Minibinder design against an SCP2 domain-containing protein from Candidatus Lokiarchaeota

The site on this SCP2 domain-containing protein from Candidatus Lokiarchaeota posed a problem of mixed chemistry. It was largely helical, with flexible methionines and other nonpolar side chains lying among lysines and glutamines. A binder had to cover the greasy surface while leaving the polar groups either paired or in water.

The target sequence was: MSFPKTEVRRGFAGMLWMQMERLNRNDKFKELYKDAKLTILYNLTDQPYGALIIVDKGTINVKHVKNDKETLKNQKVDASMSCRAELFFVLGGGQMSKIRMMGKMLTGKLKIKGAKKMQELQKIMALLG

The starting design, an 80-residue minibinder, was: SNFGENYSEDIKEIIEKAKKDPKKLEKFLKELVKEIKKDIKDDDTKITKEQILENFKKFMMEAIDIDDEDLYEKFKKALL

Computed backbone of the complex, before any changes:
């Protein structure tokens, strides 16, 4: 199709976008991250799609990403988090002890790469609160 | 969202405090092994105990910078 369209975000990526999009109107975020470049993948291993979070020069975007090995393998990211959708939402709700979280990591049910960069995303999200 | 927030630093602190008291360390390892055994019983999980031991060693060394052979052997004994 050749006419202009508003970017469409569905499902998981849409949910994250609803939480994060107002950062683009947050002056503190724009000042603190004006020179930042950060790309993070949330991979929901039991879902058809995950989400790619992109921080670039004081802006944030969330993109819908197909969950297949070739697509995910070709994503160049600074950090990633992979788990089943249910575990993702339990973690997001703050309902998991650190010992239980470590257990999930040791059994491979939770995979985190680039933990330092993932912590940076947490700092960004805190600006919304 | 609390995804990945300071988890490595928080876990490191728990382990360092537990290492100072044999009873606390035993409790930590028992609770950790209890969580692992729950996950192993999940029909979707095919991870072996050998792989869990390797993951433990990698986590300790790479995520929280703890190189402690005695702790590893205690975890191994509790897991097996």
């Amino acid at each position: 199709m050749s006419f202009p369209k508003t970017e469409v975000r569905r499902g998981f990526a849409g949910m994250l976008w609803m939480q994060m999009e107002r950062l683009n109107r947050n002056d503190k975020f724009k000042e603190l991250y004006k020179d930042a470049k950060l790309t993070i993948l949330y991979n929901l291993t039991d879902q058809p799609y995950g989400a790619l979070i992109i921080v670039d020069k004081g802006t944030i975007n969330v993109k819908h990403v197909k969950n297949d090995k070739e697509t995910l393998k070709n994503q160049k990211v600074d950090a990633s988090m992979s788990c089943r959708a249910e575990l993702f939402f339990v973690l997001g709700g703050g309902q998991m002890s650190k010992i239980r979280m470590m257990g999930k990591m040791l059994t491979g049910k939770l995979k985190i790469k680039g933990a330092k960069k993932m912590q940076e995303l947490q700092k960004i999200m805190a600006l919304l609160g | 969202s609390n995804f990945g927030e300071n988890y490595s630093e928080d876990i490191k602190e728990i382990i360092e405090k537990a290492k100072k008291d044999p009873k606390k360390l035993e409790k930590f390892l028992k609770e950790l092994v209890k969580e692992i055994k729950k996950d192993i019983k999940d029909d979707d999980t095919k991870i072996t105990k050998e792989q869990i031991l390797e993951n433990f060693k990698k986590f300790m060394m790479e995520a929280i910078d703890i190189d402690d052979e005695d702790l590893y052997e205690k975890f191994k004994k509790a897991l097996l």

All structures and outcomes here were computed predictions, and none was tested by experiment. Each trial was made from the best design so far and compared with it. Substitutions were always in the binder, and any residue numbered above 80 belonged to the target.

Trial 1 examined S1->L/E31->N/M60->Q, and predicted binding was about level with the starting design. At the binder's N-terminus, S1 had made a backbone hydrogen bond to target Q122, whereas leucine lay against target Q19. N31 only grazed target I99, which the glutamate had rested on, and Q60 gave up a marginal contact with target M102. New contacts from binder N2 and N6 may have offset these losses. The substitutions were not kept.

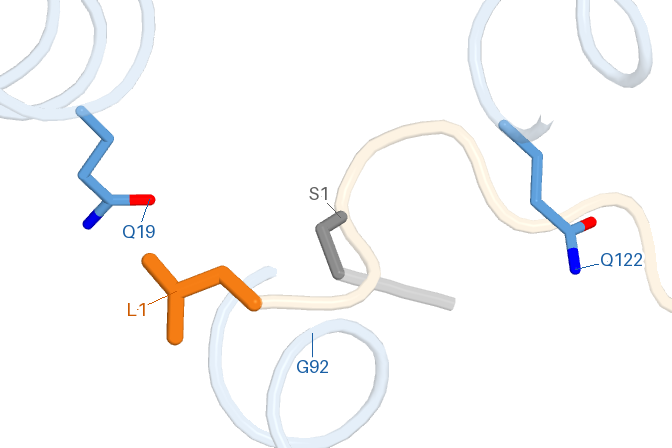
S1->L is shown with target Q19, G92 and Q122, with the old side chain gray, the new one orange and target residues blue, as in all the close-ups. The close-ups each come from a single predicted structure, whose polar contacts are dashed; the text follows the consensus of the predictions, so the two can differ.

Trial 2, E5->Q/D42->K, looked like a wash in the prediction. Binder position 5 exchanged packing against target Q122 for a backbone hydrogen bond to it. Reversing the charge at position 42, in the binder's second helix, removed a salt bridge to target K109. That pair seemed dispensable, perhaps because binder D39 engaged the same lysine. The starting design stayed in place.

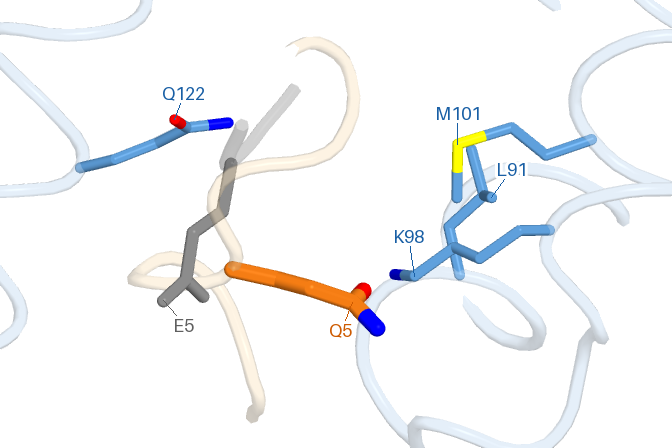
E5->Q is shown with target L91, K98, M101 and Q122.

For trial 3, F56->K/F59->D, the computed verdict was strongly detrimental. Both phenylalanines sat in the binder's third helix, F56 against target M102 and L106, and F59 against M102 and M105. Their charged replacements hardly reached this surface, and binder N55 also lost its hold on L106. Nonpolar side chains offer a charge no compensation for shedding water, which probably explained the loss, although the two substitutions could not be weighed separately.

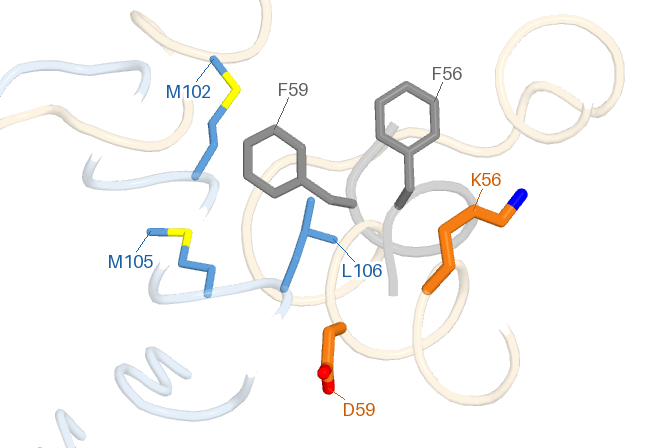
F56->K/F59->D is shown with target M102, M105 and L106.

Once Y7->W/I11->M was introduced in trial 4, the modelled interaction strengthened. In the binder's first helix, tryptophan met the same target residues as tyrosine had, M101, M105, I112 and A115, but with a broader ring. I11 had reached only target M102, while the longer, unbranched methionine spread over K98, M101, M102 and M105. Fuller coverage of this pliable surface was the likely benefit, and both substitutions were carried forward.

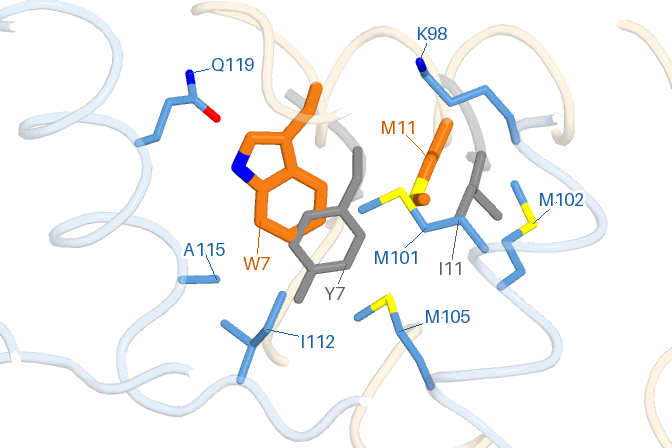
Y7->W/I11->M is shown with target K98, M101, M102, M105, I112, A115 and Q119.

Trial 5 tested E5->N/L32->A/I52->R, and the result was a large loss in predicted binding. L32, in the binder's second helix, had nestled among target I99, M102 and L106, and alanine only skimmed I99 and M102. Binder position 5 lost its contact with target K123, and arginine lost the faint contact of I52 with L106. A gap at position 32 was a plausible cause, but charge at position 52 could also have disturbed the binder's fold.

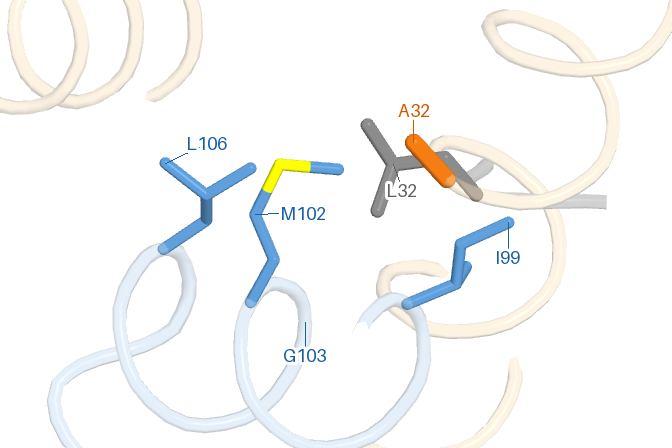
L32->A is shown with target I99, M102, G103 and L106.

Trial 6, F28->S/F75->W, looked like a step backward in the prediction. The ring of binder F28 had covered target I99 and M102, whereas the small, polar serine scarcely reached I99. In the fourth helix, W75 met target L106 just as the phenylalanine had. The missing ring at position 28 was therefore the more visible explanation, though it was not tested alone.

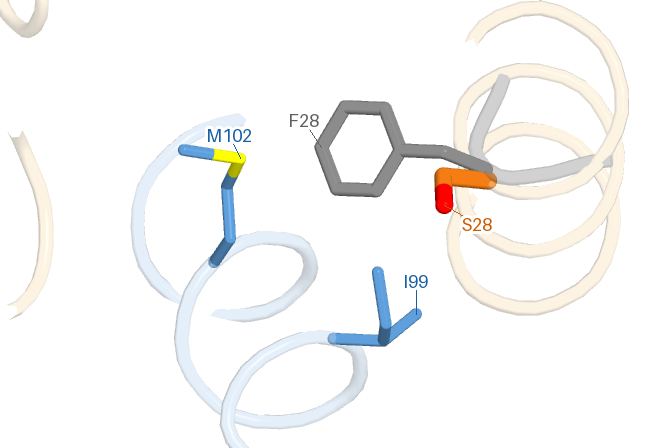
F28->S is shown with target I99 and M102.

The computed verdict on trial 7, I36->F/D39->G, was severely detrimental. Binder F36 retained the isoleucine's contacts with target L106 and T107 and added G103. Glycine, however, surrendered the aspartate's salt bridge to target K104 and hydrogen bond to T107, making only a backbone hydrogen bond to K109. Lost polar pairing, glycine's tendency to loosen a helix and extra bulk at position 36 could each have contributed.

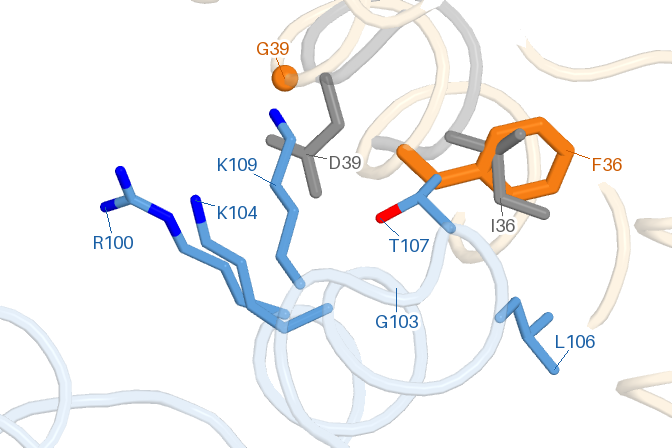
I36->F/D39->G is shown with target R100, G103, K104, L106, T107 and K109.

With N2->F/D10->E in place in trial 8, the predicted interaction persisted essentially unaltered. Binder N2 had hydrogen bonded to the target backbone at L91 and M96. Phenylalanine instead lay among target Y42, F88, L91 and G92, with a backbone hydrogen bond to Q122. The longer E10 formed a salt bridge to target K98, which the aspartate had only brushed. These exchanges brought no net advantage, so the trial 4 design remained the best so far.

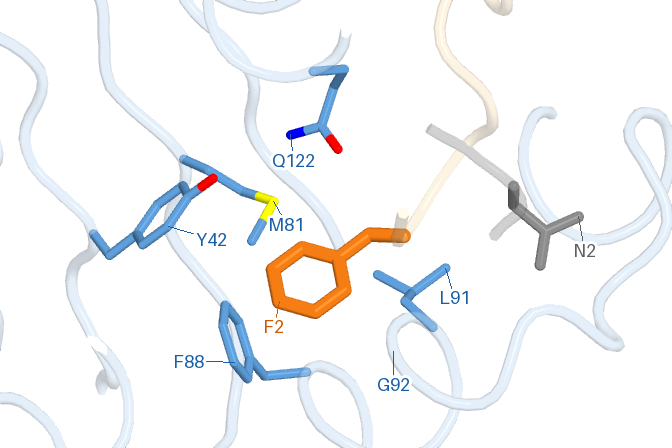
N2->F is shown with target Y42, M81, F88, L91, G92 and Q122, with the old binder laid onto the new pose.

Trial 9 examined F3->L/I15->V/I36->V and gave a gain in predicted binding. In the binder's N-terminal loop, leucine kept the phenylalanine's contacts with target M81, M101, I112 and Q122, traded L91 for M118, and added a backbone hydrogen bond to Q122. Binder S1 and N2 gained hydrogen bonds to Q122 and the F88 backbone, respectively. V15 largely withdrew from target M102, while V36 still met L106 and T107. Leucine may have let the loop seat better, but the gain belonged to the three substitutions together, and all were carried forward.

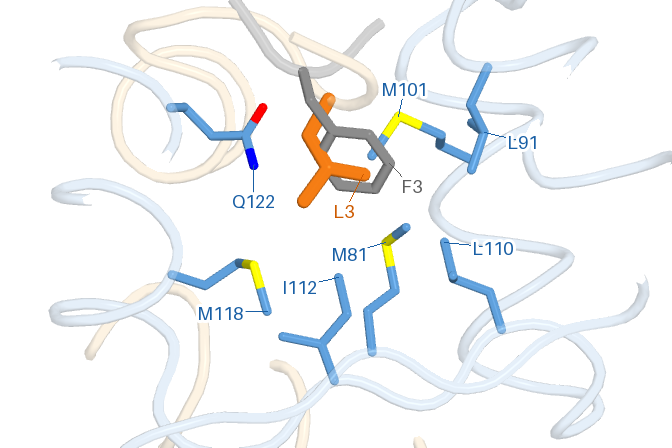
F3->L is shown with target M81, L91, M101, L110, I112, M118 and Q122.

Trial 10, V15->L/E35->Y, appeared to make little difference to predicted binding. Binder L15 lost even the valine's slight contact with target M102. Y35 stayed against target R100, as the glutamate had, and extended to I99. Both positions seemed tolerant of these changes, and neither substitution was kept.

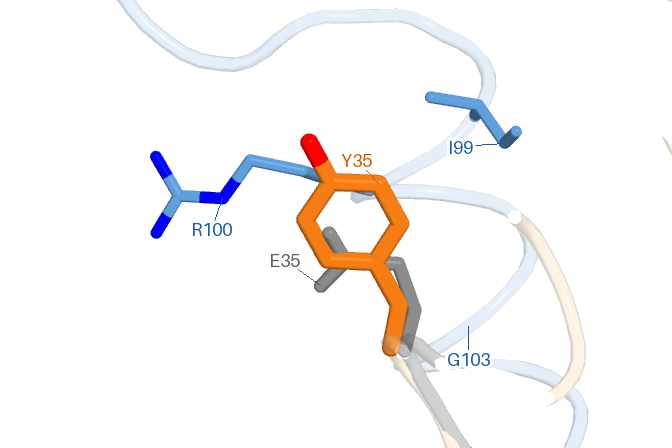
E35->Y is shown with target I99, R100 and G103.

For trial 11, L32->R/E35->M/N55->D, the predicted effect was strongly detrimental. Binder R32 lost the leucine's contact with target L106 and brought a charged side chain against I99 and M102. M35 moved from target R100 to I99 and G103. D55 still touched L106, but its hydrogen bond went to the backbone of target G108 instead of L106. Aspartate lacks asparagine's donor amide, and that change, along with new charges beside a nonpolar patch, probably mattered.

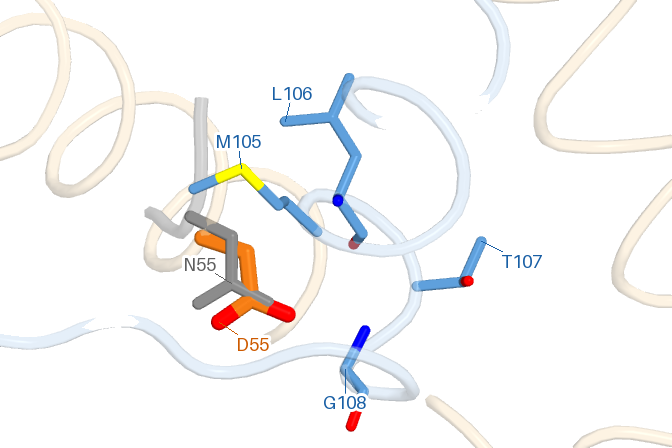
N55->D is shown with target M105, L106, T107 and G108.

Once E31->V/N55->W was introduced in trial 12, the modelled interaction weakened sharply. Binder V31 drew back from target I99. W55 spread across target L106, T107 and G108 but lacked the asparagine's hydrogen bond to the L106 backbone. A similar retreat at position 31 had been tolerated in trial 1, so suspicion fell on position 55, where a larger surface apparently could not replace a well-placed amide.

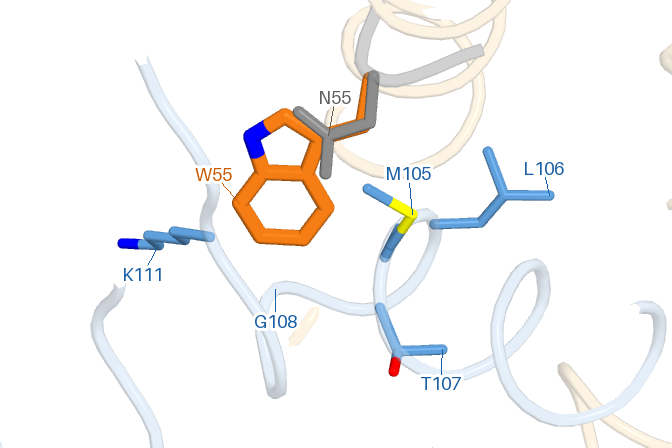
N55->W is shown with target M105, L106, T107, G108 and K111.

Trial 13 tested S1->V/L3->V, and predicted binding fell below the best design so far. Binder V1 exchanged the serine's hydrogen bond to target Q122 for contact with F88 and L91. V3 kept M101 and Q122 and picked up L91, but no longer reached M81, I112 or M118. Binder N2 lost its hydrogen bonds as well, suggesting that the loop had shifted around a side chain too short for the pocket.

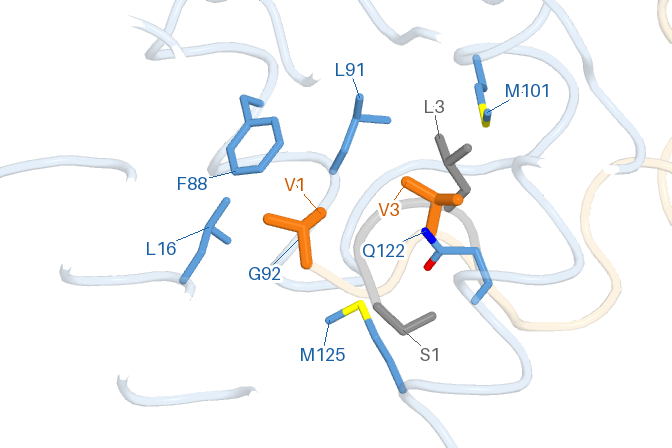
S1->V/L3->V is shown with target L16, F88, L91, G92, M101, Q122 and M125.

Trial 14, N2->D/W7->F/M11->F, looked like a long step backward in the prediction. Binder D2 had no stable contact, where asparagine had touched target M81, F88 and G92 and made hydrogen bonds. F7 gained target M101 and Q122 but lost the tryptophan's reach to A115, M118 and Q119. The stiffer F11 lost the methionine's contact with M105. The whole N-terminal segment seemed to fit less well, and no single substitution could be blamed.

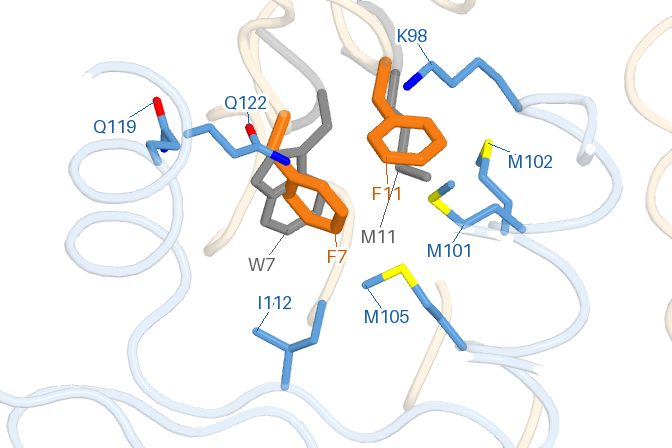
W7->F/M11->F is shown with target K98, M101, M102, M105, I112, Q119 and Q122.

The computed verdict on trial 15, L3->Y/E31->Q, was detrimental. Binder Q31 rested on target I99 as the glutamate had. Tyrosine, by contrast, left the leucine's pocket among target M81, M101, I112 and M118 and touched only G92, while binder N2 came away from F88. The bulky ring with its polar hydroxyl was probably a poor match for that pocket.

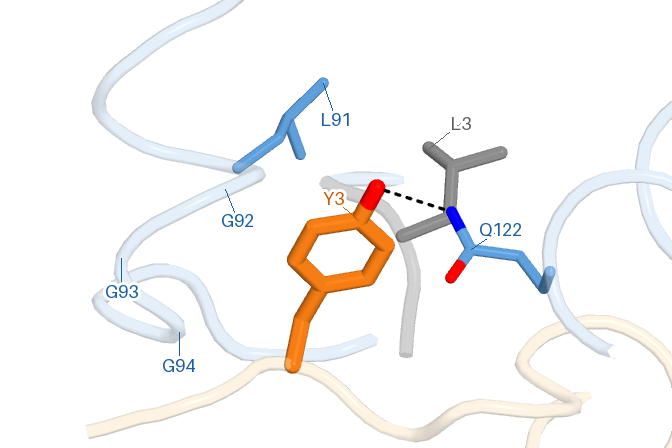
L3->Y is shown with target L91, G92, G93, G94 and Q122, with the old binder laid onto the new pose.

With L3->K/D39->Y introduced in trial 16, the predicted interaction weakened. Binder K3 abandoned the same pocket and found no lasting partner. Y39 remained against target K104, T107 and K109 and hydrogen bonded to K104, but the aspartate's salt bridges to both lysines were gone. Adding charge at a nonpolar site and removing it at a basic one were both plausible costs. The trial 9 design remained the best so far.

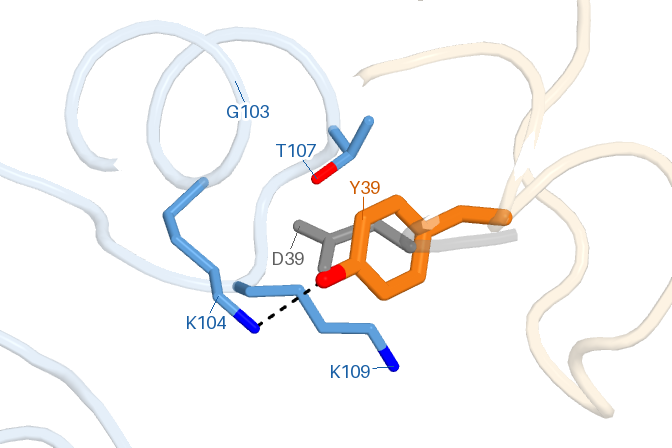
D39->Y is shown with target G103, K104, T107 and K109.

Trial 17 examined E9->D/L80->N, and the result was a gain in predicted binding. In the binder's first helix, E9 had only grazed target Q119. The shorter aspartate formed a salt bridge to target K116 and hydrogen bonded to Q119 through both side chain and backbone. Binder position 80 had no persistent target contact before or after, so a better-placed carboxylate was the likelier explanation, though an indirect effect of N80 was not excluded. Both substitutions were carried forward.

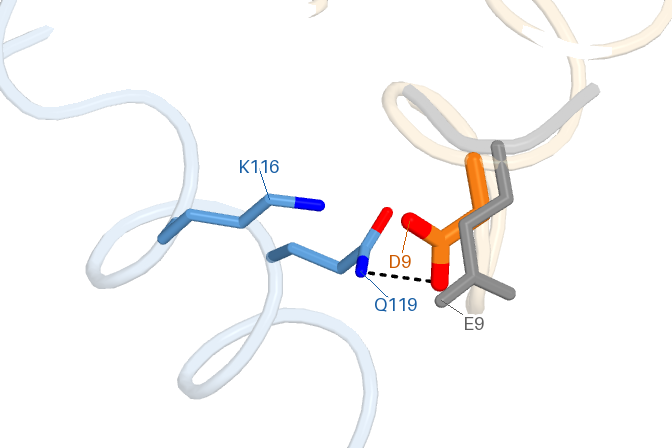
E9->D is shown with target K116 and Q119.

Trial 18, F28->H/D43->I, looked like a setback for predicted binding. Binder H28 kept target I99 but lost M102, which serine had also lost at this position. I43 gave up the aspartate's salt bridge to target K109, although binder D42 took over that pairing. This pointed tentatively to the smaller, more polar ring at position 28, and the substitutions were not kept.

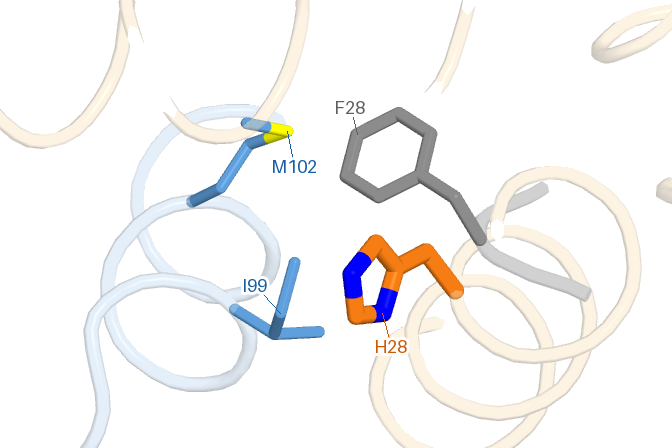
F28->H is shown with target I99 and M102.

The best design overall came from trial 17 and carried F3->L/Y7->W/E9->D/I11->M/I15->V/I36->V/L80->N. It was predicted to bind far better than the starting design, and its interface was modelled with confidence.

Its sequence was: SNLGENWSDDMKEIVEKAKKDPKKLEKFLKELVKEVKKDIKDDDTKITKEQILENFKKFMMEAIDIDDEDLYEKFKKALN

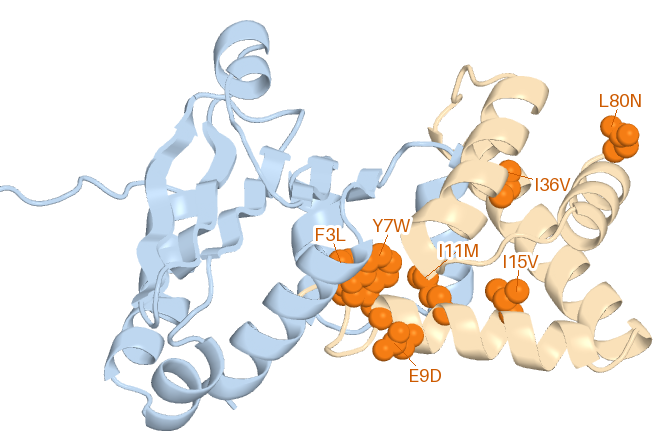
The whole final complex is shown with the target pale blue, the binder pale orange and the side chains that differ from the start as orange spheres.

Because every trial combined substitutions, the preferences at individual positions remained inferences. The predictions favored broad nonpolar coverage of target I99, M101, M102, M105 and L106, supplied by a flexible methionine at binder position 11, leucine at 32 and phenylalanines at 28, 56 and 59, with valine sufficient at 36. They also favored tryptophan at 7, reaching toward target A115 and M118, and leucine at 3, in the pocket lined by M81 and I112. Around this core they preferred short polar side chains: binder D9 for target K116 and Q119, D39 for K104, T107 and K109, and N55 for the L106 backbone.

Binder positions 10, 15 and 42 appeared more forgiving. The predictions went against designs with charge at 3, 32, 56 or 59, smaller side chains at 28 or 32, valine or tyrosine at 3, phenylalanines at 7 and 11, or replacements for D39 and N55, even when a larger residue touched more of the target.